# Substitutions in a minibinder for Helicobacter dihydroneopterin aldolase

Target, dihydroneopterin aldolase: MKIAIVCASELLQKSLEIYLKDYLAPIEACDFVISDYQSCDMKPVCLVGTANAHIKTPFTQESLLANCKVFYATYCAESLPILPPKDSRIFMQIDQLFTQTLEDFRQKLYEILRDGGYNAH

Starting binder, 89 residues: SKIAKRILKEVREAEKEIVKILDKIEEVIDKLGNKEAREIYNEIVLIHANVFEGQYENAGDPSTSEEVKEYKKNALSDLEIFLEFLKSQ

Predicted complex (target, then binder):
Amino acid sequence: MKIAIVCASELLQKSLEIYLKDYLAPIEACDFVISDYQSCDMKPVCLVGTANAHIKTPFTQESLLANCKVFYATYCAESLPILPPKDSRIFMQIDQLFTQTLEDFRQKLYEILRDGGYNAH
Amino acid sequence: SKIAKRILKEVREAEKEIVKILDKIEEVIDKLGNKEAREIYNEIVLIHANVFEGQYENAGDPSTSEEVKEYKKNALSDLEIFLEFLKSQ
């Protein structure tokens, strides 16, 4: 599975590159493109966004990789497209993980600052 | 619309400022070689990416302009604190 990342959002580009580093390929050699807009006519485009997207935000490292594998199987394999799973529990798990990650980040940041002797907000 | 295009530009500029400080943080982390700091950095990038996808989606709403300004202010403050802490290590 070879992926090219072409996003207009620099933060999205950066995050996708971090978590998909082992799959990165130039657009000429990729199986599909991940993008936040329809950026390419020559390859399948895996859209990232809040609506009408193959990878819905917010995503985690785990949901990102899972959705990439589903997209690859659906649009890059010689089989008929499989409908993505429709399960509200999955979306609730993603929302909970995002909220928990934000709280965990703040907590880890304060622990680092406390250990370093800073008392900042 | 013209208003949405202006707000989209504001969101992109705020994103650029956050990326600029994230790049500085990454440079310090690379020197430290600390795996825990790298994981925290990766989570920070993901959190901001997810938030900004929402800001881009809502660029048609005039309230997004004030929301992104406040978000940027708070994010830059937190990131500067993190950067200064890492530099002290």

The site comprises a target helix spanning Glu10 to Tyr19 and loops bearing Ser9, Asp36, Thr50 and Thr57 to Phe59. Every structure and binding outcome here is computed, not measured. Below, residues are the binder's unless marked as the target's.

## Leu46→Val + Gly54→Glu + Ser88→Ala

Problem: Leu46 rests against target Tyr19, Phe59 and Thr60, Gly54 grazes target Thr50, and Ser88 lacks steady contacts. How does this candidate compare with the start?

Solution: It is predicted to bind far worse. No reliable pose emerges to explain why.

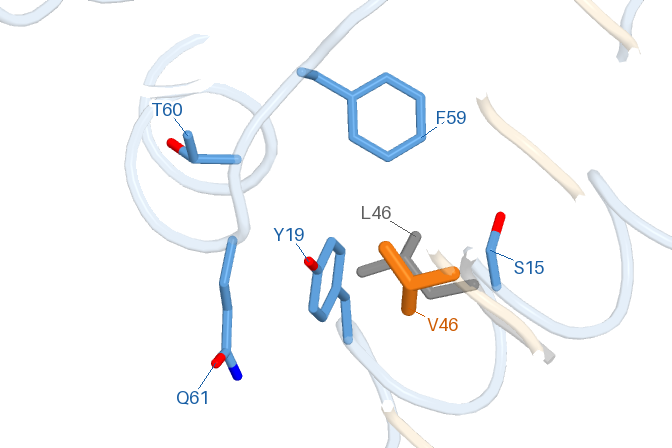
Leu46→Val (old gray, new orange) beside target Tyr19 and Phe59 (blue). Here and below, any dashes link polar atoms that lie close in one sampled model; a bond that most other predictions lack is treated as absent in the text.

## Lys16→Arg + Leu46→Val + Asn50→Phe

Problem: Lys16 brushes target Glu10. One turn beyond Leu46 on helix 2, Asn50 touches target Pro58 and hydrogen-bonds to target Phe59's backbone. What follows?

Solution: Predicted affinity rises, making this the running best. Arg16 forms a salt bridge with target Glu10, Val46 meets target Ser15 and Tyr19, and Phe50 covers target Thr57 to Phe59. Together these apparently outweigh lost polar contacts, including Glu26's with target Lys14 and Asn42's with target Tyr19.

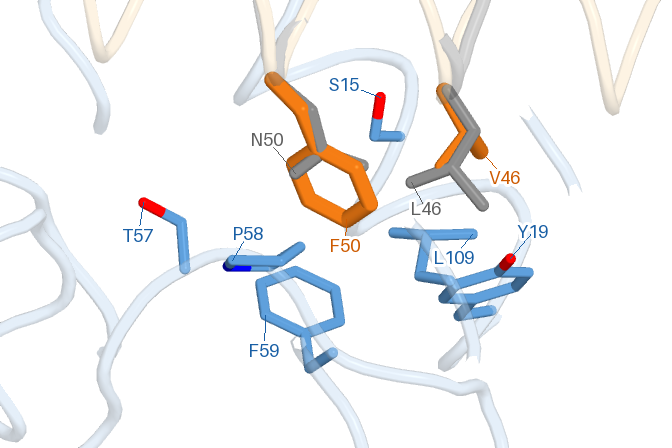
Asn50→Phe + Leu46→Val with target Tyr19, Pro58 and Phe59.

## Glu43→Asp + Val45→Met

Problem: Glu43 skims target Leu109, while Val45 sits against target Lys14 and Ile18. How does binding respond?

Solution: Computed binding drops sharply. Asp43 meets target Phe105, but Met45 loses target Ile18 and His48 leaves target Leu11. Methionine may fit less well between the helices than compact valine.

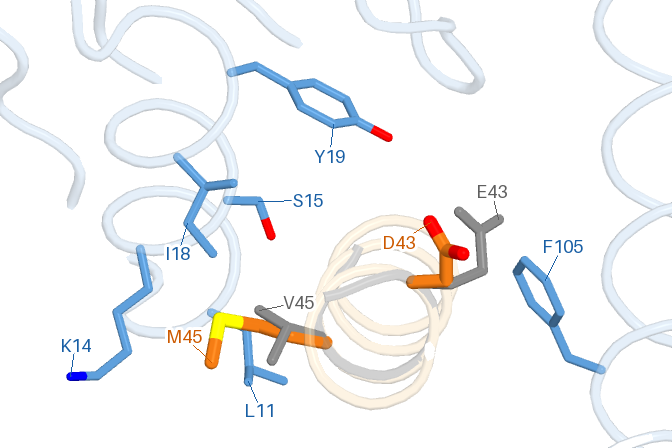
Val45→Met + Glu43→Asp with target Lys14, Ile18 and Phe105.

## Glu15→Leu + Val46→Tyr + Ala49→Glu

Problem: Glu15 hydrogen-bonds to target Ser9 and the backbone of target Glu10 and Leu11. Val46 touches target Ser15 and Tyr19, and Ala49 target Leu11. What happens?

Solution: This is expected to be a much weaker binder, with no dependable pose. Leucine cannot make glutamate's hydrogen bonds, and the two enlarged residues may crowd the target helix.

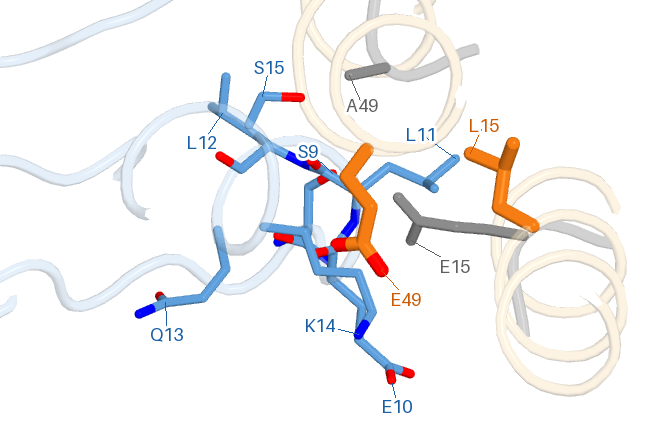
Glu15→Leu + Ala49→Glu overlaid near target Ser9 to Ser15.

## Tyr41→Glu + Glu43→Asp + Ala49→Thr

Problem: Tyr41 grazes target Lys14, Glu43 skims target Leu109, and Ala49 abuts target Leu11. Which way does binding move?

Solution: Predicted affinity falls steeply, and the placement is uncertain. Threonine may need too much room, or it and aspartate may destabilize helix 2.

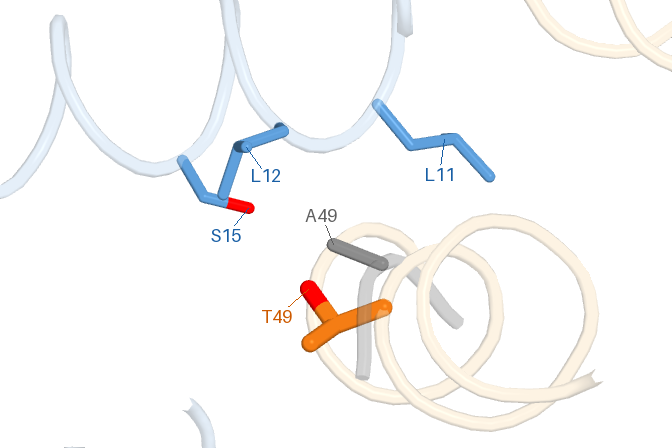
Ala49→Thr overlaid near target Leu11, Leu12 and Ser15.

## Tyr41→Glu + Glu43→Asp + Phe50→Tyr

Problem: The same peripheral substitutions accompany a hydroxyl added to Phe50, which covers target Thr57 to Phe59. What results?

Solution: The candidate is predicted to bind far more weakly, without a settled pose. Burying a hydroxyl could be costly, but the shared pair could equally be responsible.

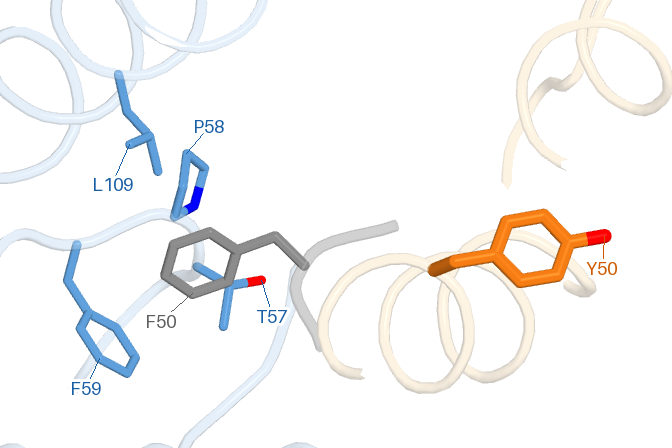
Phe50→Tyr overlaid near target Thr57 to Phe59.

## Phe50→Asn + Glu70→Ser

Problem: Phe50, on that target loop, reverts to asparagine, while Glu70 has no steady target partner. What is the effect?

Solution: Computed binding goes far down, leaving no reliable pose. Losing the ring's packing is a plausible cause, though not isolated.

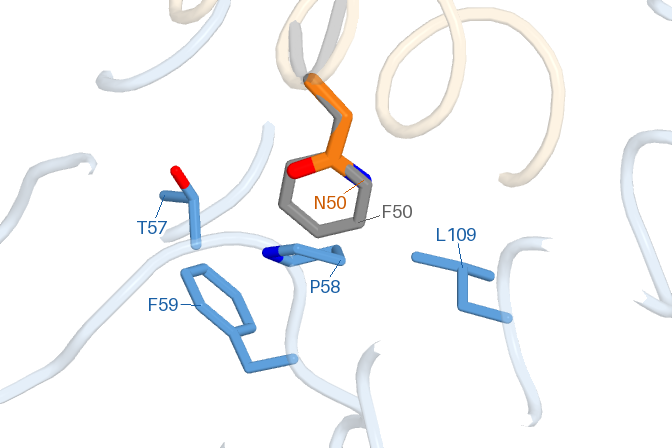
Phe50→Asn overlaid near target Thr57 to Phe59.

## Val45→Leu + Phe50→Val

Problem: Val45 grows beside target Lys14 and Ile18, while Phe50 shrinks beside target Pro58. How does this trade fare?

Solution: It is predicted to bind much worse and cannot be placed confidently. Both positions remain hydrophobic, suggesting that shape matters.

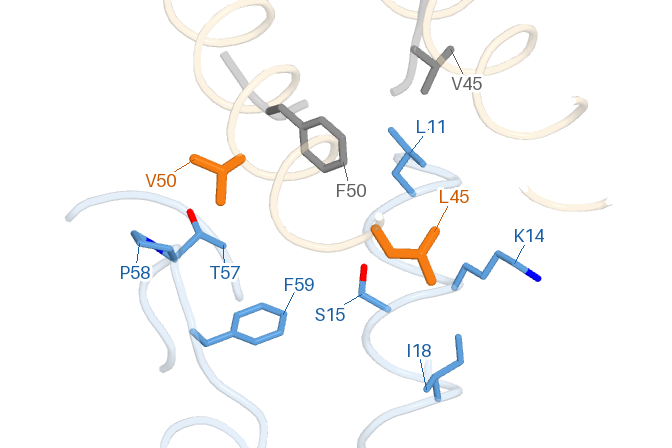
Phe50→Val + Val45→Leu with target Lys14, Ile18 and Pro58.

## Asp30→Glu + Phe50→Asn + Glu53→Ala

Problem: Asp30 lacks steady contacts, Phe50 covers the target loop, and Glu53 touches target Thr57 near the like-charged target Asp36. What is the balance?

Solution: Predicted affinity falls. Asn50 regains its hydrogen bond to target Phe59, and Ala53 keeps target Thr57 without the repulsion. Neither seems to repay the ring's loss.

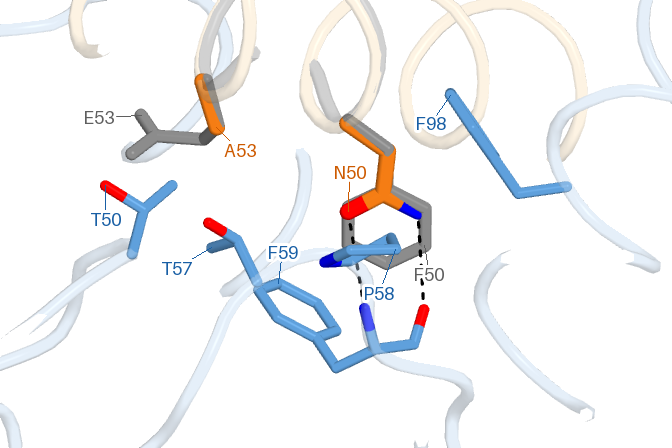
Phe50→Asn + Glu53→Ala with target Thr57 to Phe59.

## Leu22→Gln + His48→Met

Problem: Both residues touch target Leu11, Leu22 only lightly. What does replacing them do?

Solution: A far weaker binder is expected, with no trustworthy pose. Polar glutamine might disturb the binder's own packing, or methionine might substitute poorly for histidine's ring.

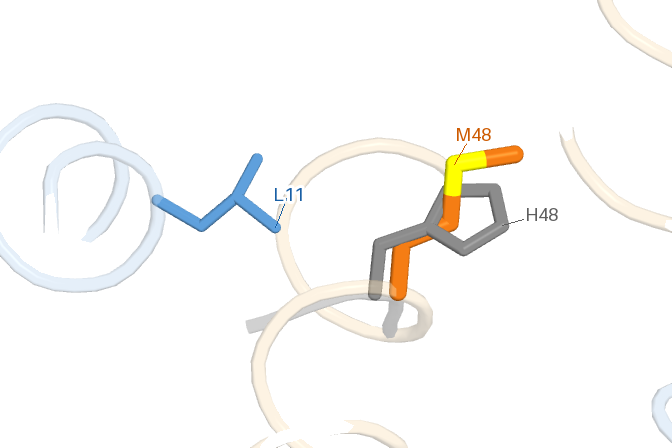
His48→Met overlaid near target Leu11.

## Glu53→Ile + Ser77→Lys

Problem: Glu53 lies against target Thr57 near target Asp36, and Ser77 makes no lasting contact. How does this pair fare?

Solution: The candidate is predicted to bind more tightly and becomes the running best. Ile53 reaches target Leu12, Tyr56 gains target Ser9, and Ile47 gains target Leu102, although Val19 leaves target Glu10. Lys77 stays unengaged, so exchanging repulsion for hydrophobic packing at position 53 is the likelier explanation.

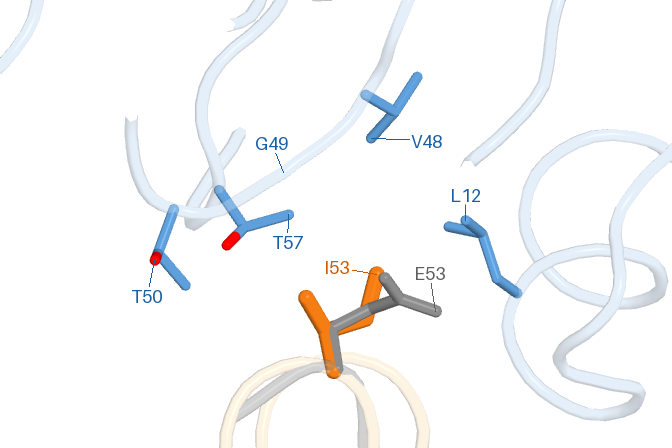
Glu53→Ile with target Leu12 and Thr57.

## Ile47→Lys + Gly54→Glu + Phe85→Tyr

Problem: Ile47 contacts target Leu102 and Arg106, Phe85 contacts target Leu113 and Tyr118, and Gly54 has no steady partner. What do more polar residues bring?

Solution: Computed binding goes up, and all three join the running best. The pose shifts: Lys47 and Tyr85 hold no steady contacts, Glu54 grazes target Thr50, and Arg16's salt bridge to target Glu10 reappears. These contacts do not clearly explain the gain.

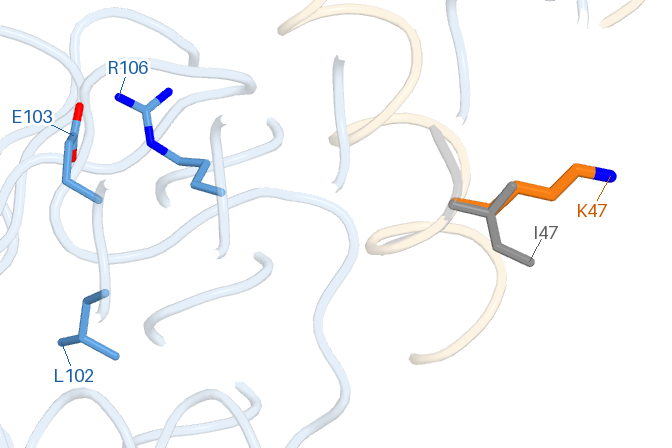
Ile47→Lys with target Leu102, Glu103 and Arg106.

## Glu15→Asp + Phe50→Asn

Problem: Glu15 caps the target helix at Ser9 to Leu11, close to target Glu10's like charge, while Phe50 covers the target loop. What follows?

Solution: Predicted affinity plunges, and no pose is convincing. Aspartate may be too short for the cap, though earlier candidates restoring Asn50 also lose ground.

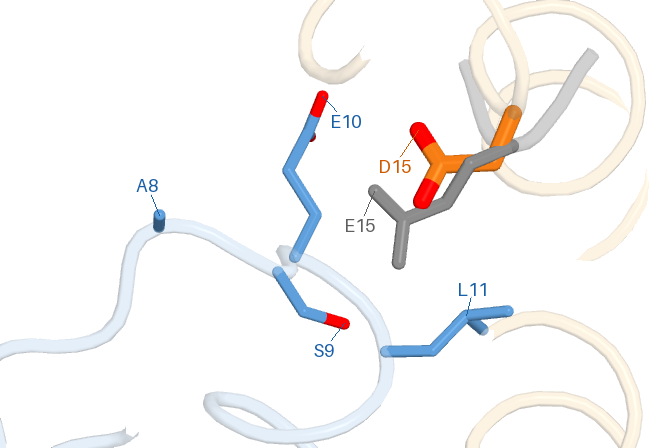
Glu15→Asp overlaid near target Ser9 to Leu11.

## Arg16→Asp + Asn42→Met

Problem: Arg16 pairs with target Glu10, and Asn42 touches target Ile18. How does binding respond?

Solution: This candidate is predicted to bind far more weakly, with its placement unresolved. Aspartate probably repels target Glu10, while methionine's share is unknown.

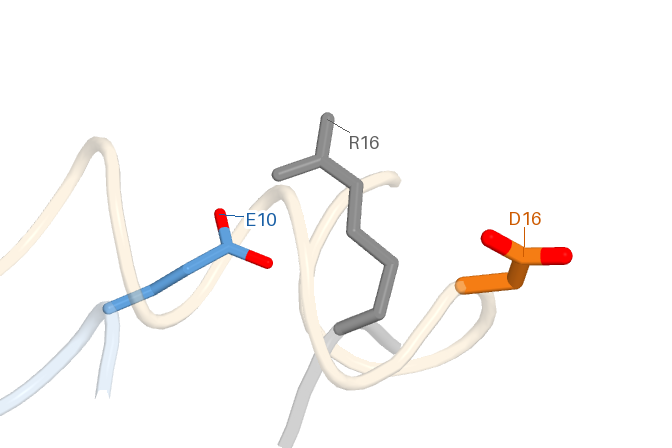
Arg16→Asp overlaid near target Glu10.

## Val46→Leu + Ile53→Pro + Glu54→Gly

Problem: Val46 meets target Ser15 and Tyr19, Ile53 meets target Leu12, and Glu54 brushes target Thr50. What happens?

Solution: Computed binding falls a long way. In a shifted pose, Leu46 touches target Tyr19 and Phe59, Pro53 disengages, and Glu57 loses target Thr50. Proline and glycine probably unsettle this stretch of helix 2.

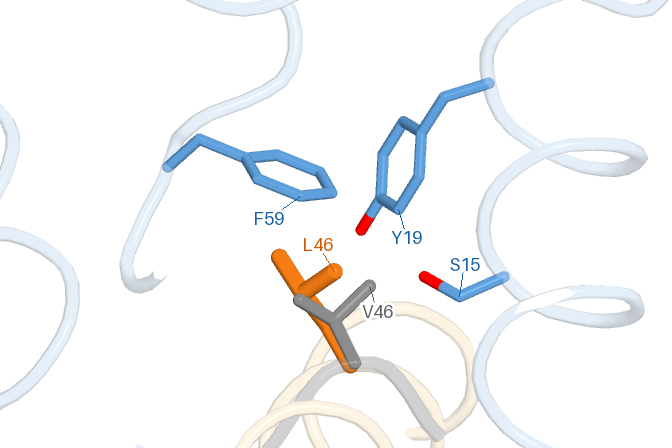
Val46→Leu with target Ser15, Tyr19 and Phe59.

## Val46→Leu + Phe50→Asn

Problem: Val46, on the target helix, and Phe50, on the target loop, return to their starting identities. What results?

Solution: The candidate is predicted to bind worse. Their original contacts return, as do the polar links of Glu26 and Asn42, suggesting that the valine and phenylalanine packing is worth more.

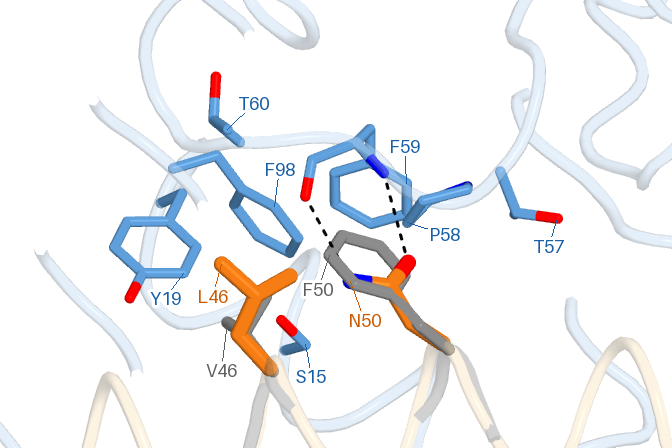
Val46→Leu + Phe50→Asn with target Tyr19, Pro58 and Phe59.

## Phe50→Met + Glu80→Lys + Ile81→Gly

Problem: Phe50 spans target Thr57 to Phe59, whereas Glu80 and Ile81 lack steady target contacts. What is the effect?

Solution: A much weaker binder is expected, without a reliable pose. Flexible methionine may cover the loop poorly, and glycine may destabilize helix 3.

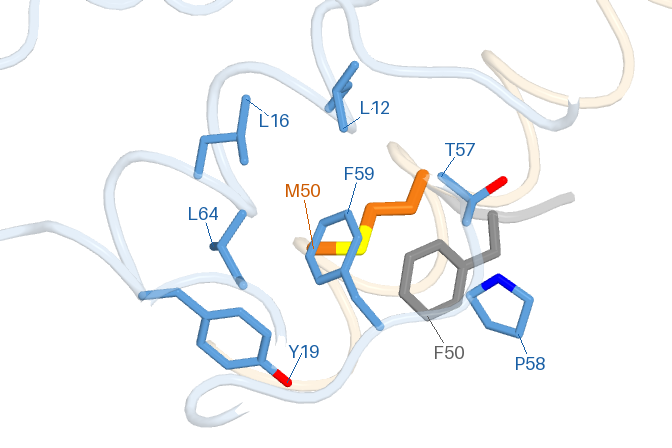
Phe50→Met overlaid near target Thr57 to Phe59.

## Val46→Met + His48→Phe

Problem: Val46 adjoins target Ser15 and Tyr19, and His48 adjoins target Leu11. What do larger hydrophobic residues do?

Solution: Predicted affinity falls greatly. The binder shifts, Met46 trades target Ser15 for target Phe59, and Phe48 adds target Leu102. The extra bulk may force a poorer fit despite the new contacts.

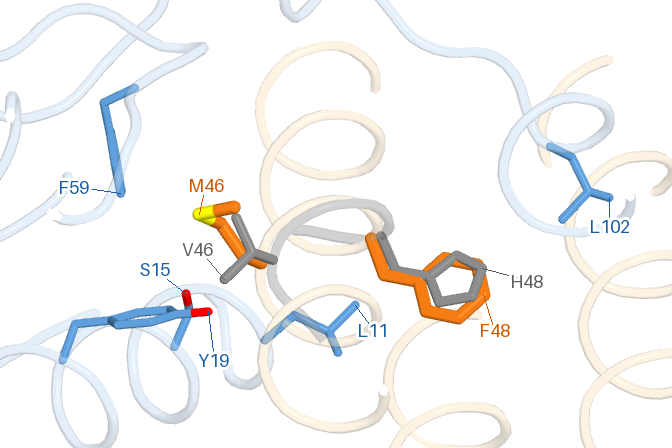
Val46→Met + His48→Phe with target Leu11, Tyr19 and Phe59.

## The resulting design

The overall best carries Lys16→Arg + Leu46→Val + Ile47→Lys + Asn50→Phe + Glu53→Ile + Gly54→Glu + Ser77→Lys + Phe85→Tyr. It is predicted to bind far better than the start, with a confidently modelled interface.

Final sequence: SKIAKRILKEVREAEREIVKILDKIEEVIDKLGNKEAREIYNEIVVKHAFVFIEQYENAGDPSTSEEVKEYKKNALKDLEIFLEYLKSQ

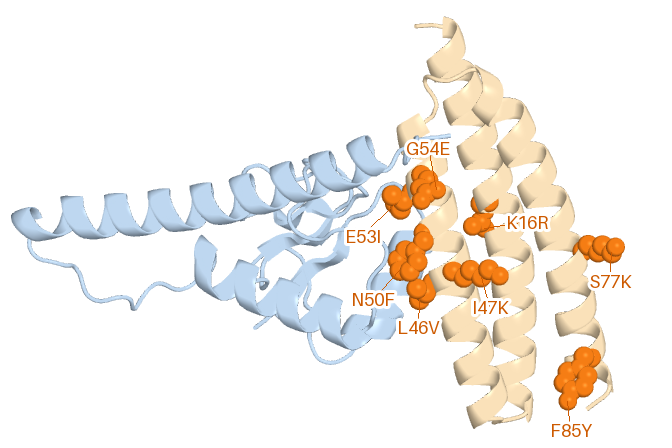
The final complex, with the target pale blue, the binder pale orange and substituted side chains as orange spheres.

## What this target wants

On helix 1, the predictions favor Glu15 capping the target helix, with complementary charges nearby: Arg16 for target Glu10 and Asp23 for target Lys14. Ile18, Val19, His48, Ala49 and Phe52 form a largely nonpolar cradle for target Leu11.

On helix 2, they favor compact valines at 45 and 46, phenylalanine at 50 over target Thr57 to Phe59, hydrophobic Ile53 against target Leu12, and Glu57 hydrogen-bonding to target Thr50.

They disfavor extra bulk at 45, 46 and 49, replacing Glu15, His48 or Phe50, acidic residues at 16 or 53, and helix breakers. Because the substitutions come in groups, each preference remains an inference.